# Fitting an antibody to a NIPSNAP domain protein

An arginine projected from a helix of the target, a NIPSNAP domain-containing protein from Pseudomonadota, and met both chains of the starting antibody Fv. Every structure and binding outcome described here came from computational prediction, not measurement.

Target sequence: MIVDERTYTIAPGLLSEYLAEHLRVALPIMRKHLGEPFAYFTTETGELNQFVHLWRYENMADRETRREALYRDADWLDYRRSTGERGWVRHQHNRLLKSLAGAPTALAEGRHDAR

Starting Fv: VH: QVQLVQSGAEVKKPGSSVKVSCKASGYTLNFHVIHWVRQAPGQGLEWIGYIIRLLDSAEYNQKFKDKATITADESTNTAYMELSSLRSEDTAVYYCARDEIPIDYWGQGTLVTVSS VL: DIQMTQSPSTLSASVGDRVTITCSASSSVRNVHWYQQKPGKAPKLLIYTTSRLQSGVPARFSGSGSGTEFTLTISSLQPDDFATYYCHQDSYTPWTFGQGTKVEVK

This is the structural model for those sequences.
């Protein structure tokens, strides 16, 4: 299992707007291809105005396949264009994390049947 | 299977209030937007507002800002809409609906009748 | 507020007809969605994001348009298609619906 930790730095004063649009528009599109998110956070200290969202994959090939499907989705391309025009995101980065075998998952996952 | 099940029909007097419930099954409300839409008899559809449970945030059509209050309860997986100061023109079928780009599932509707 | 105006308000048609319903926005919107509603039932999504067919919707339904002008087309009307159709915009609040187009038996 690998976890893709994605960190988006949002322009000061715009985080609330970005989060609302992400949850209303981006998340349904991402869910269609990536499944349910592993976890959502905002930063409380350090570098502020960040949205951190985590996605779980079986392996690197699974991640590649599912993200390629996302990038071919026309609704996703429209969302990307729209958010680019609004200038919300200042920069972004990610880390690919491997679980340690047998270590507990600290976060409880929501139980749901969404695809 | 995703379902939205609403509370039953209500008959109310002018000036009173009503709270309509919308219970989700087959998914959790936390990651979804729930809308409320009304349809007066023989009329079209009118958007009231939505709630994003994860942000504890509701947005309203300005027309309904002083009429409707939209809330949600994670523990029961239920969204609510309360209508206050009811008048006869508030007689309508009230729908809750899930937004999965766009609104893709609707509850069965709740008829609220306001009469003397 | 963006007003969505549908044309025609009522349309009489026969099975097999090509049906076209238009939706005009009072100012530019990103996309329009189309819903079907039968008496006593909740609306059902047909077309989302202007031209994308919802899962389980027959291929005879299609959508197109941009800016302020959008259309829903039924290529060959079937008995199940007699209903009221609504367009909907969710680009700018308040989100608005067209007034509806009733498609009825000729």
């Amino acid at each position: 299992m690998i976890v893709d930790e994605r960190t988006y730095t949002i322009a000061p004063g715009l985080l609330s707007e970005y989060l609302a649009e992400h949850l209303r528009v981006a998340l349904p599109i991402m869910r269609k291809h990536l499944g349910e998110p592993f976890a959502y956070f905002t930063t409380e200290t350090g570098e502020l105005n960040q949205f951190v969202h985590l996605w779980r994959y079986e392996n690197m090939a699974d991640r590649e396949t599912r993200r390629e499907a996302l990038y071919r989705d026309a609704d996703w391309l429209d969302y990307r264009r729209s958010t680019g025009e609004r200038g919300w995101v200042r920069h972004q980065h990610n880390r690919l994390l491997k679980s340690l075998a047998g270590a507990p998952t600290a976060l409880a996952e929501g139980r749901h049947d969404a695809r | 299977q995703v379902q939205l099940v609403q509370s039953g029909a209500e008959v109310k007097k002018p000036g009173s209030s009503v709270k309509v419930s919308c219970k989700a099954s087959g998914y959790t409300l936390n990651f979804h937007v729930i809308h409320w839409v009304r349809q007066a008899p023989g009329q079209g559809l009118e958007w009231i507002g939505y709630i994003i449970r994860l942000l504890d945030s509701a947005e309203y059509n300005q027309k309904f800002k002083d009429k409707a209050t939209i809330t949600a309860d994670e523990s029961t997986n239920t969204a609510y809409m309360e209508l206050s100061s009811l008048r006869s023109e508030d007689t309508a079928v009230y729908y809750c609906a899930r937004d999965e780009i766009p609104i893709d599932y609707w509850g069965q509707g709740t008829l609220v009748t306001v009469s003397s | 507020d963006i007003q969505m105006t549908q044309s025609p308000s009522t349309l009489s048609a026969s099975v097999g007809d090509r049906v076209t319903i238009t939706c005009s926005a009072s100012s530019s919107v990103r996309n329009v969605h189309w819903y079907q509603q039968k008496p006593g039932k909740a609306p059902k999504l047909l077309i989302y994001t202007t031209s994308r067919l919802q899962s389980g919707v027959p291929a005879r339904f299609s959508g197109s348009g941009s800016g302020t002008e959008f259309t829903l087309t039924i290529s060959s009307l079937q008995p199940d298609d007699f209903a009221t159709y609504y367009c909907h915009q969710d680009s700018y609040t308040p989100w608005t619906f067209g007034q509806g187009t009733k498609v009825e038996v000729k």

Numbering is sequential along each chain, and antibody residues are always marked heavy or light. The arginine, target R24, lay against heavy V33 and light W95 and formed a salt bridge with light D90. Nearby, target L19, A20 and L23 offered a hydrophobic patch to CDR-H2. Target R31 paired with heavy E100, and target D75 with light R52. Each mutant was made from the best design so far, called the working design, and compared with it.

## CDR-H2 and the hydrophobic patch

The predicted outcome of heavy I52Y was a loss of binding. The isoleucine had rested on target A20 and L23, whereas the tyrosine mutant could not be placed reliably. A large ring may have been too bulky there, though no dependable structure showed it.

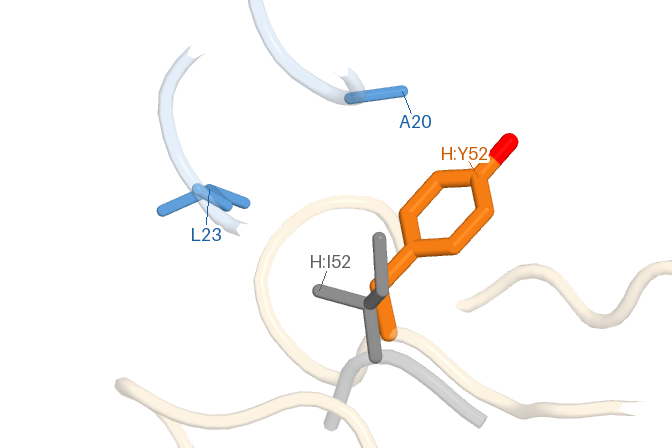
Heavy I52Y is shown beside target A20 and L23, with the old side chain gray, the new one orange and target residues blue. Only one of the repeated predictions is pictured each time, with dashes for its possible hydrogen bonds; a bond that most other predictions lack is treated as absent in the text.

Heavy I52P/L54G was expected to weaken the complex. Both original side chains had touched target L23, with heavy I52 also reaching A20, and the mutant's position was uncertain. Proline restricts the backbone and glycine has no side chain, so altered loop shape or lost packing could have contributed.

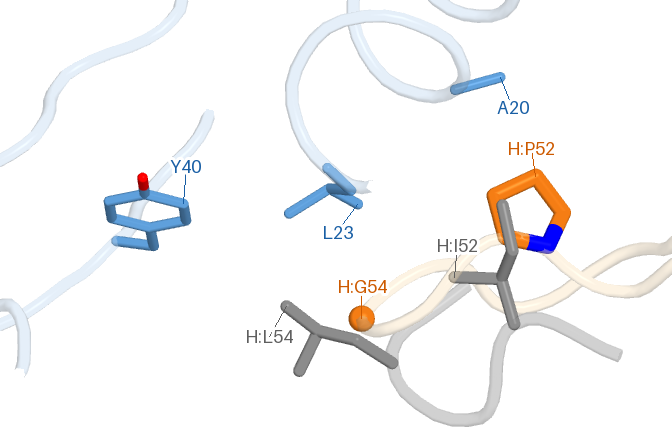
Heavy I52P/L54G is shown with target A20, L23 and Y40.

Compared with the working design, heavy L55W/I101V produced looser predicted binding. Heavy L55 had covered target L19, A20 and L23, while heavy I101 had lain against target V25, P28 and I29. No trustworthy arrangement emerged for the mutant. Crowding by tryptophan was plausible, but the two changes were not separated.

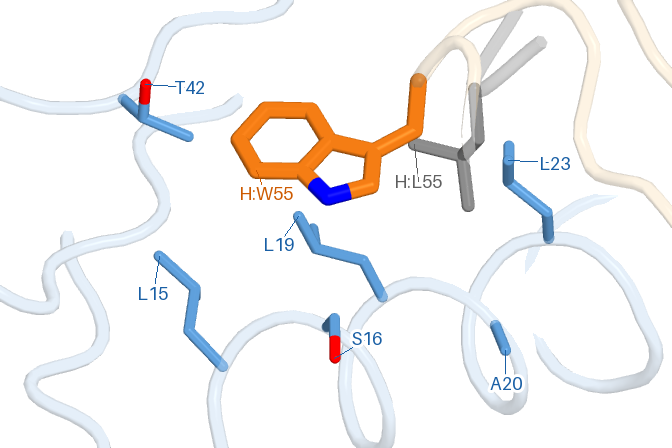
Heavy L55W is shown among target L15, S16, L19, A20, L23 and T42.

The form carrying heavy L54R/L55P and light D90S was modelled to grip the target less tightly. It put a charge and a proline where leucines had met the hydrophobic patch, and removed the acid paired with target R24. Any of these might have hurt, and the model was too uncertain to show new contacts.

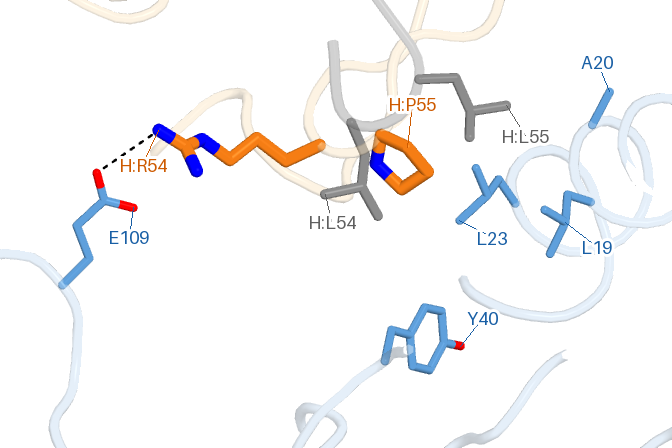
Heavy L54R/L55P is shown with target L19, A20, L23, Y40 and E109.

## The charged residues around the patch

When light Y48H was introduced, predicted affinity held about steady. This framework position only grazed target D75 with either ring, which suggested that little was at stake in the exchange. The starting Fv remained the working design.

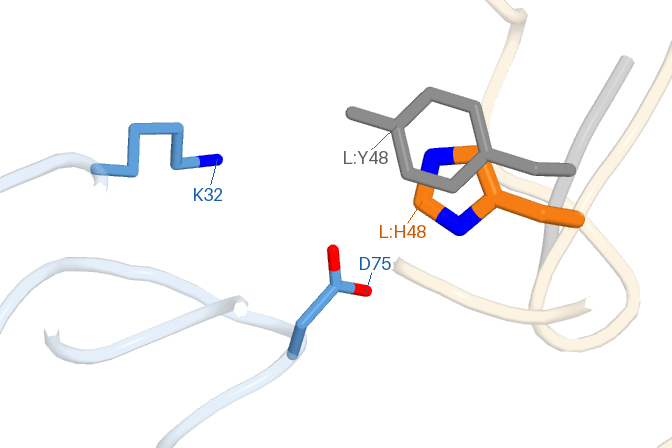
Light Y48H is shown near target K32 and D75.

The mutant combining heavy I52E with light R52Y/D90E was computed as likely looser than the working design. It had no reliable placement. In principle, glutamate would be costly to bury against target A20 and L23, tyrosine could not keep the salt bridge to target D75, and a longer acid might meet target R24 differently. Their separate effects were unknown.

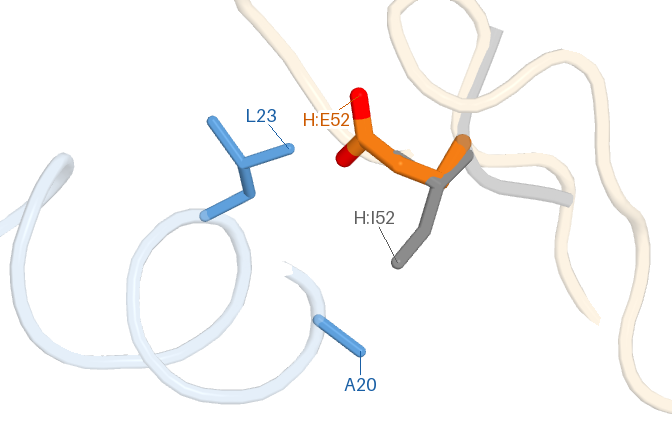
Heavy I52E is shown beside target A20 and L23.

For heavy G26H/E100F, the predicted outcome was poorer engagement of the target. Heavy G26 had made no lasting contact, but heavy E100 had leaned on target P28 and paired with target R31. Phenylalanine could not supply that charge, and replacing glycine might have strained CDR-H1. Without a dependable model, neither explanation could be checked.

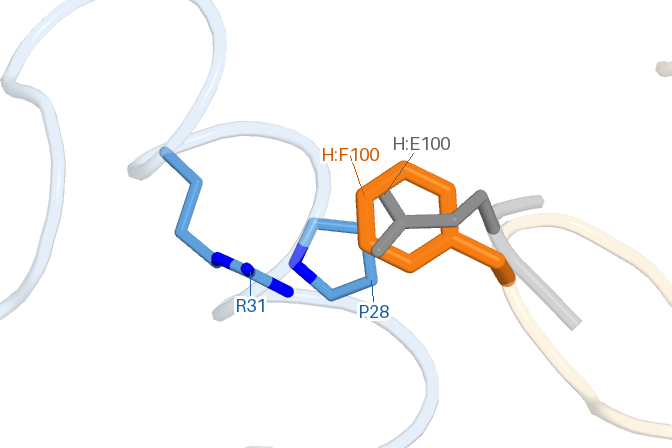
Heavy E100F is shown with target P28 and R31.

Heavy H32Y/S57I was expected to leave the complex about as stable as before. The tyrosine settled against target R31, which histidine had only brushed, and the isoleucine reached target S16 from a previously idle position. Light R52 gained packing on target D75 and a salt bridge to D78. However, heavy F31 lost its packing on target L27, heavy L55 left target A20, and light T49 lost a hydrogen bond to target D75. Gains and losses apparently cancelled, and the changes were not kept.

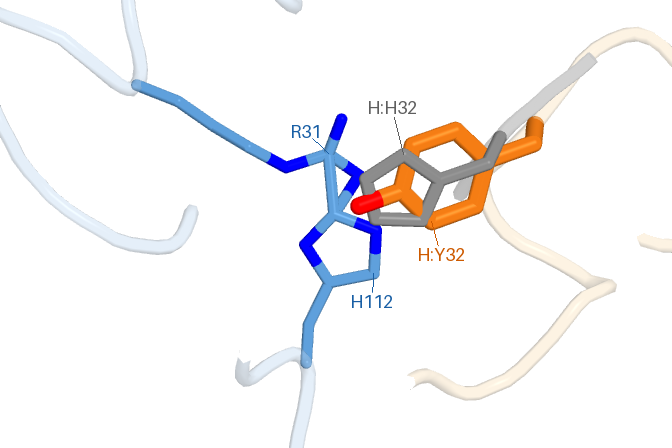
Heavy H32Y is shown with target R31 and H112.

Against the working design, heavy D99E with light Y48E/R52E gave roughly equivalent predicted binding. The longer heavy E99 turned a marginal contact with target R24 into packing and a salt bridge. Meanwhile, light E48 brought negative charge near target D75, and light E52 gave up the bridge to it. The light T49 hydrogen bond also vanished, as did a like-charge approach between light R30 and target R86. This looked like another even trade, and it was set aside.

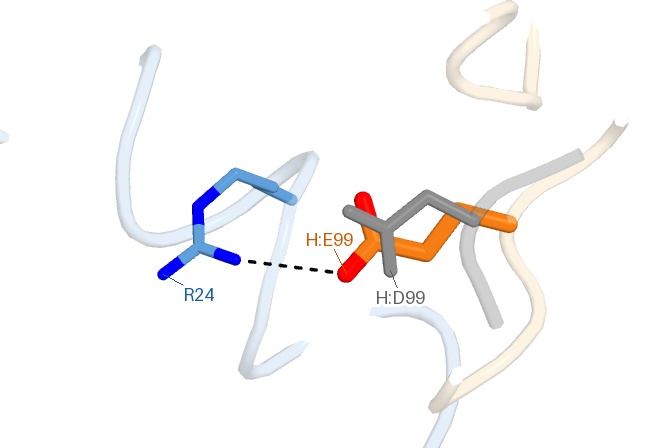
Heavy D99E is shown beside target R24.

## The heavy-chain loops along the helix

The heavy L55I/S57Y/E100N form was predicted to grip the target more tightly. Heavy I55 kept the leucine's contacts with target L19, A20 and L23. Heavy Y57 spread over target S16, E17 and A20, where serine had made no stable contact. Heavy N100 surrendered the salt bridge and only skimmed target P28 and R31, while light R30 no longer sat close to target R86. The added aromatic surface may have outweighed the lost bridge, although no change was tested alone. All three entered the working design.

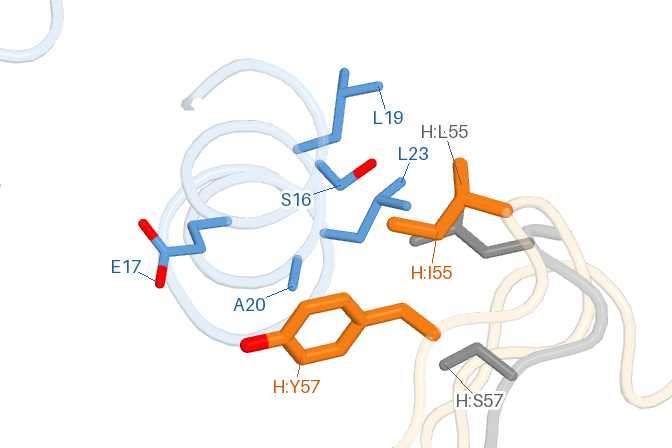
Heavy L55I/S57Y is shown with target S16, E17, L19, A20 and L23.

When heavy F31M/H32Y was added, predicted affinity rose. Heavy F31 had by then made only glancing contact with target L23, L27 and R31. The flexible methionine nestled against target L27 and Y40, with a backbone hydrogen bond to target R31. Heavy Y32 replaced histidine's faint contact with packing on target R31 and a hydrogen bond to target E36, and heavy N100 gained a hydrogen bond to target R31. Together the changes seemed to seat CDR-H1 better, and both were carried forward.

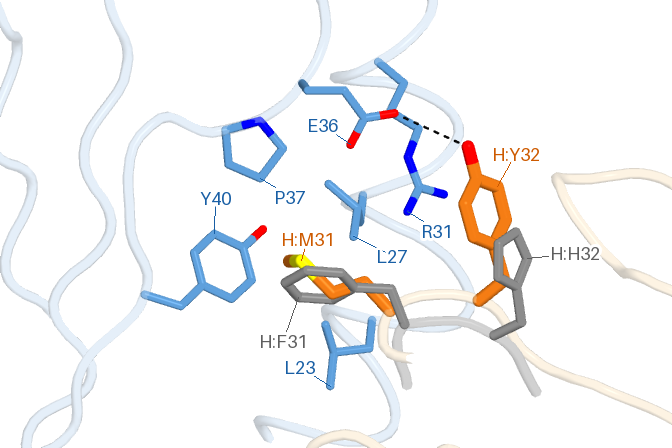
Heavy F31M/H32Y is shown among target L23, L27, R31, E36, P37 and Y40.

Heavy Y32K/I101W was computed as likely on par with the working design. The tryptophan kept contact with target V25 and P28 and added I29 and D75. Heavy Y57 gained packing on target E17, and heavy D99 packed and paired with target R24. But the lysine traded the tyrosine's contacts for a positive charge beside target R31, and heavy M31 lost its packing and hydrogen bond. The disturbance in CDR-H1 may have offset the gains, and neither change was retained.

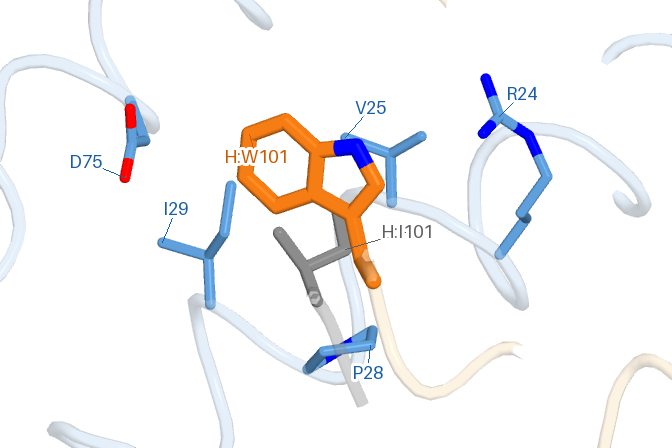
Heavy I101W is shown with target R24, V25, P28, I29 and D75.

## Where the heavy and light chains meet the target

The predicted outcome of heavy I101G with light S91R was an improvement. Glycine gave up the isoleucine's packing on target V25 and P28, leaving faint contact with R24 and P28, and heavy M31 lost its backbone hydrogen bond. Light R91 formed a salt bridge with target D78, where serine had lacked a steady partner. The new charge pair, a freer CDR-H3 or both could have been responsible. Both changes joined the working design.

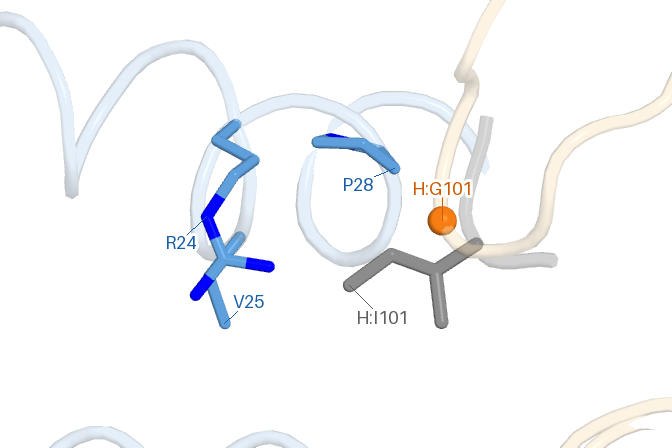
Heavy I101G is shown near target R24, V25 and P28.

Heavy V33Q/Y50S/I55A was expected to weaken the complex greatly. Heavy V33 and Y50 had both pressed against target R24, but glutamine scarcely reached it and serine made no lasting contact. Heavy A55 still met target L19 and A20 but lost L23. Its new backbone hydrogen bond to target S16, and a hydrogen bond from heavy Y32 to target R31, evidently did not compensate. Stripping packing from both the arginine and the hydrophobic patch was the likely cost, and the mutant was dropped.

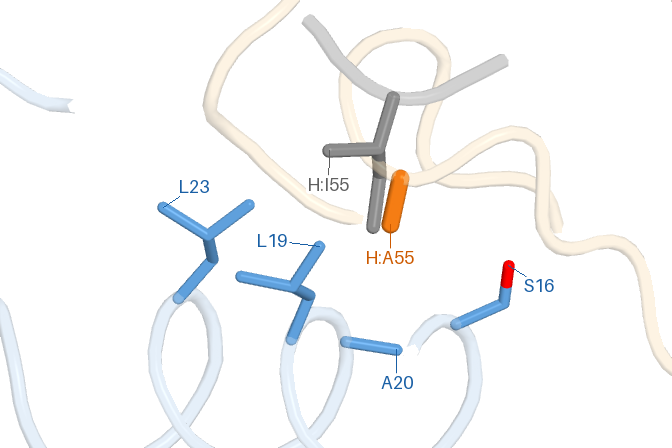
Heavy I55A is shown with target S16, L19, A20 and L23.

Compared with the working design, light W95F produced tighter predicted binding. Both rings lay against target R24, so the contacts did not explain the gain. Because the change was made alone, it could take the credit, and it was kept.

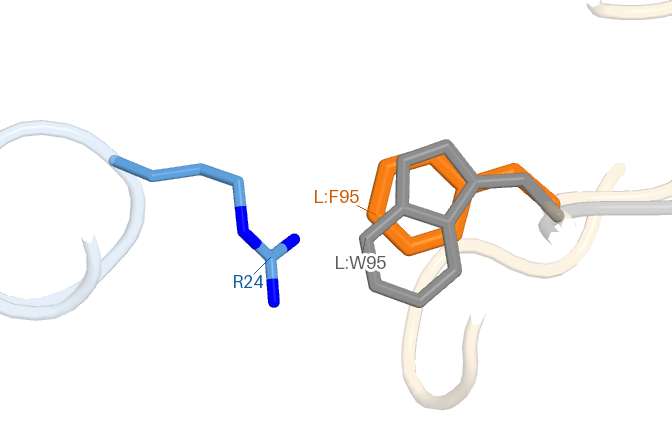
Light W95F is shown beside target R24.

The heavy N100D form was modelled to grip the target about as tightly as the working design. A hydrogen bond to target R31 became a salt bridge. Charged groups pay more to shed water, which may have cancelled the added attraction. The asparagine stayed.

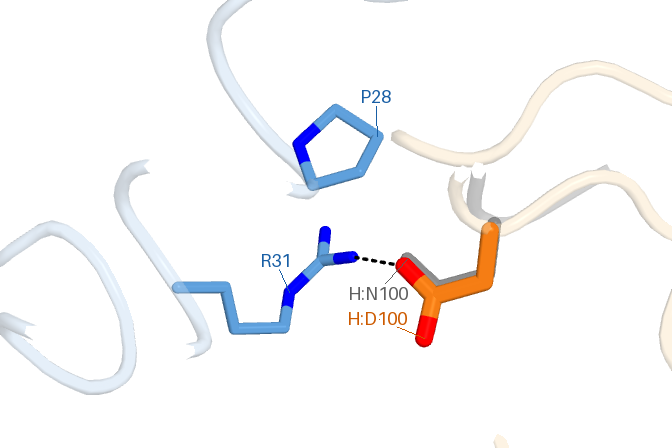
Heavy N100D is shown with target P28 and R31.

## The whole interface

The best design carried heavy F31M/H32Y/L55I/S57Y/E100N/I101G and light S91R/W95F. It was predicted to bind far better than the starting Fv, with a confidently modelled interface.

Final Fv: VH: QVQLVQSGAEVKKPGSSVKVSCKASGYTLNMYVIHWVRQAPGQGLEWIGYIIRLIDYAEYNQKFKDKATITADESTNTAYMELSSLRSEDTAVYYCARDNGPIDYWGQGTLVTVSS VL: DIQMTQSPSTLSASVGDRVTITCSASSSVRNVHWYQQKPGKAPKLLIYTTSRLQSGVPARFSGSGSGTEFTLTISSLQPDDFATYYCHQDRYTPFTFGQGTKVEVK

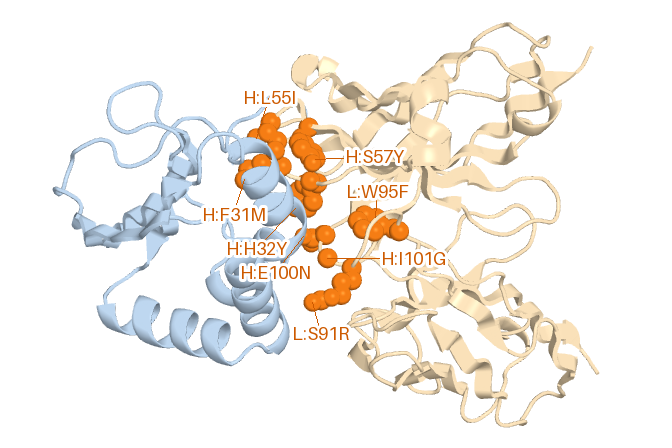
The final complex is shown with the target pale blue, the binder pale orange and the side chains that differ from the start as orange spheres.

The predictions favored aliphatic side chains over target L19, A20 and L23, supplied by heavy I52, L54 and I55, with aromatic heavy Y57 extending the cover to target S16. Around target R24 they favored packing from heavy V33, heavy Y50 and light F95, alongside a backbone hydrogen bond from light D90. Flexible, hydrophobic heavy M31 suited target L27 and Y40. Target R31 took a ring at heavy 32 and a polar partner at heavy 100, either neutral or acidic.

The acidic part of the site was best served by positive charge, with light R30 pairing with target D75 and D78, and light R91 with target D78. Light R52 ended near the like-charged target K32, so not every charge found a partner. No large side chain was needed at heavy 101.

Since most changes came in groups, the firmest preferences were phenylalanine over tryptophan at light 95 and isoleucine over tyrosine at heavy 52. More tentatively, the predictions favored keeping charges, prolines and bulky rings out of heavy 52, 54 and 55, and avoiding small or polar replacements for the side chains that covered target L23 and R24.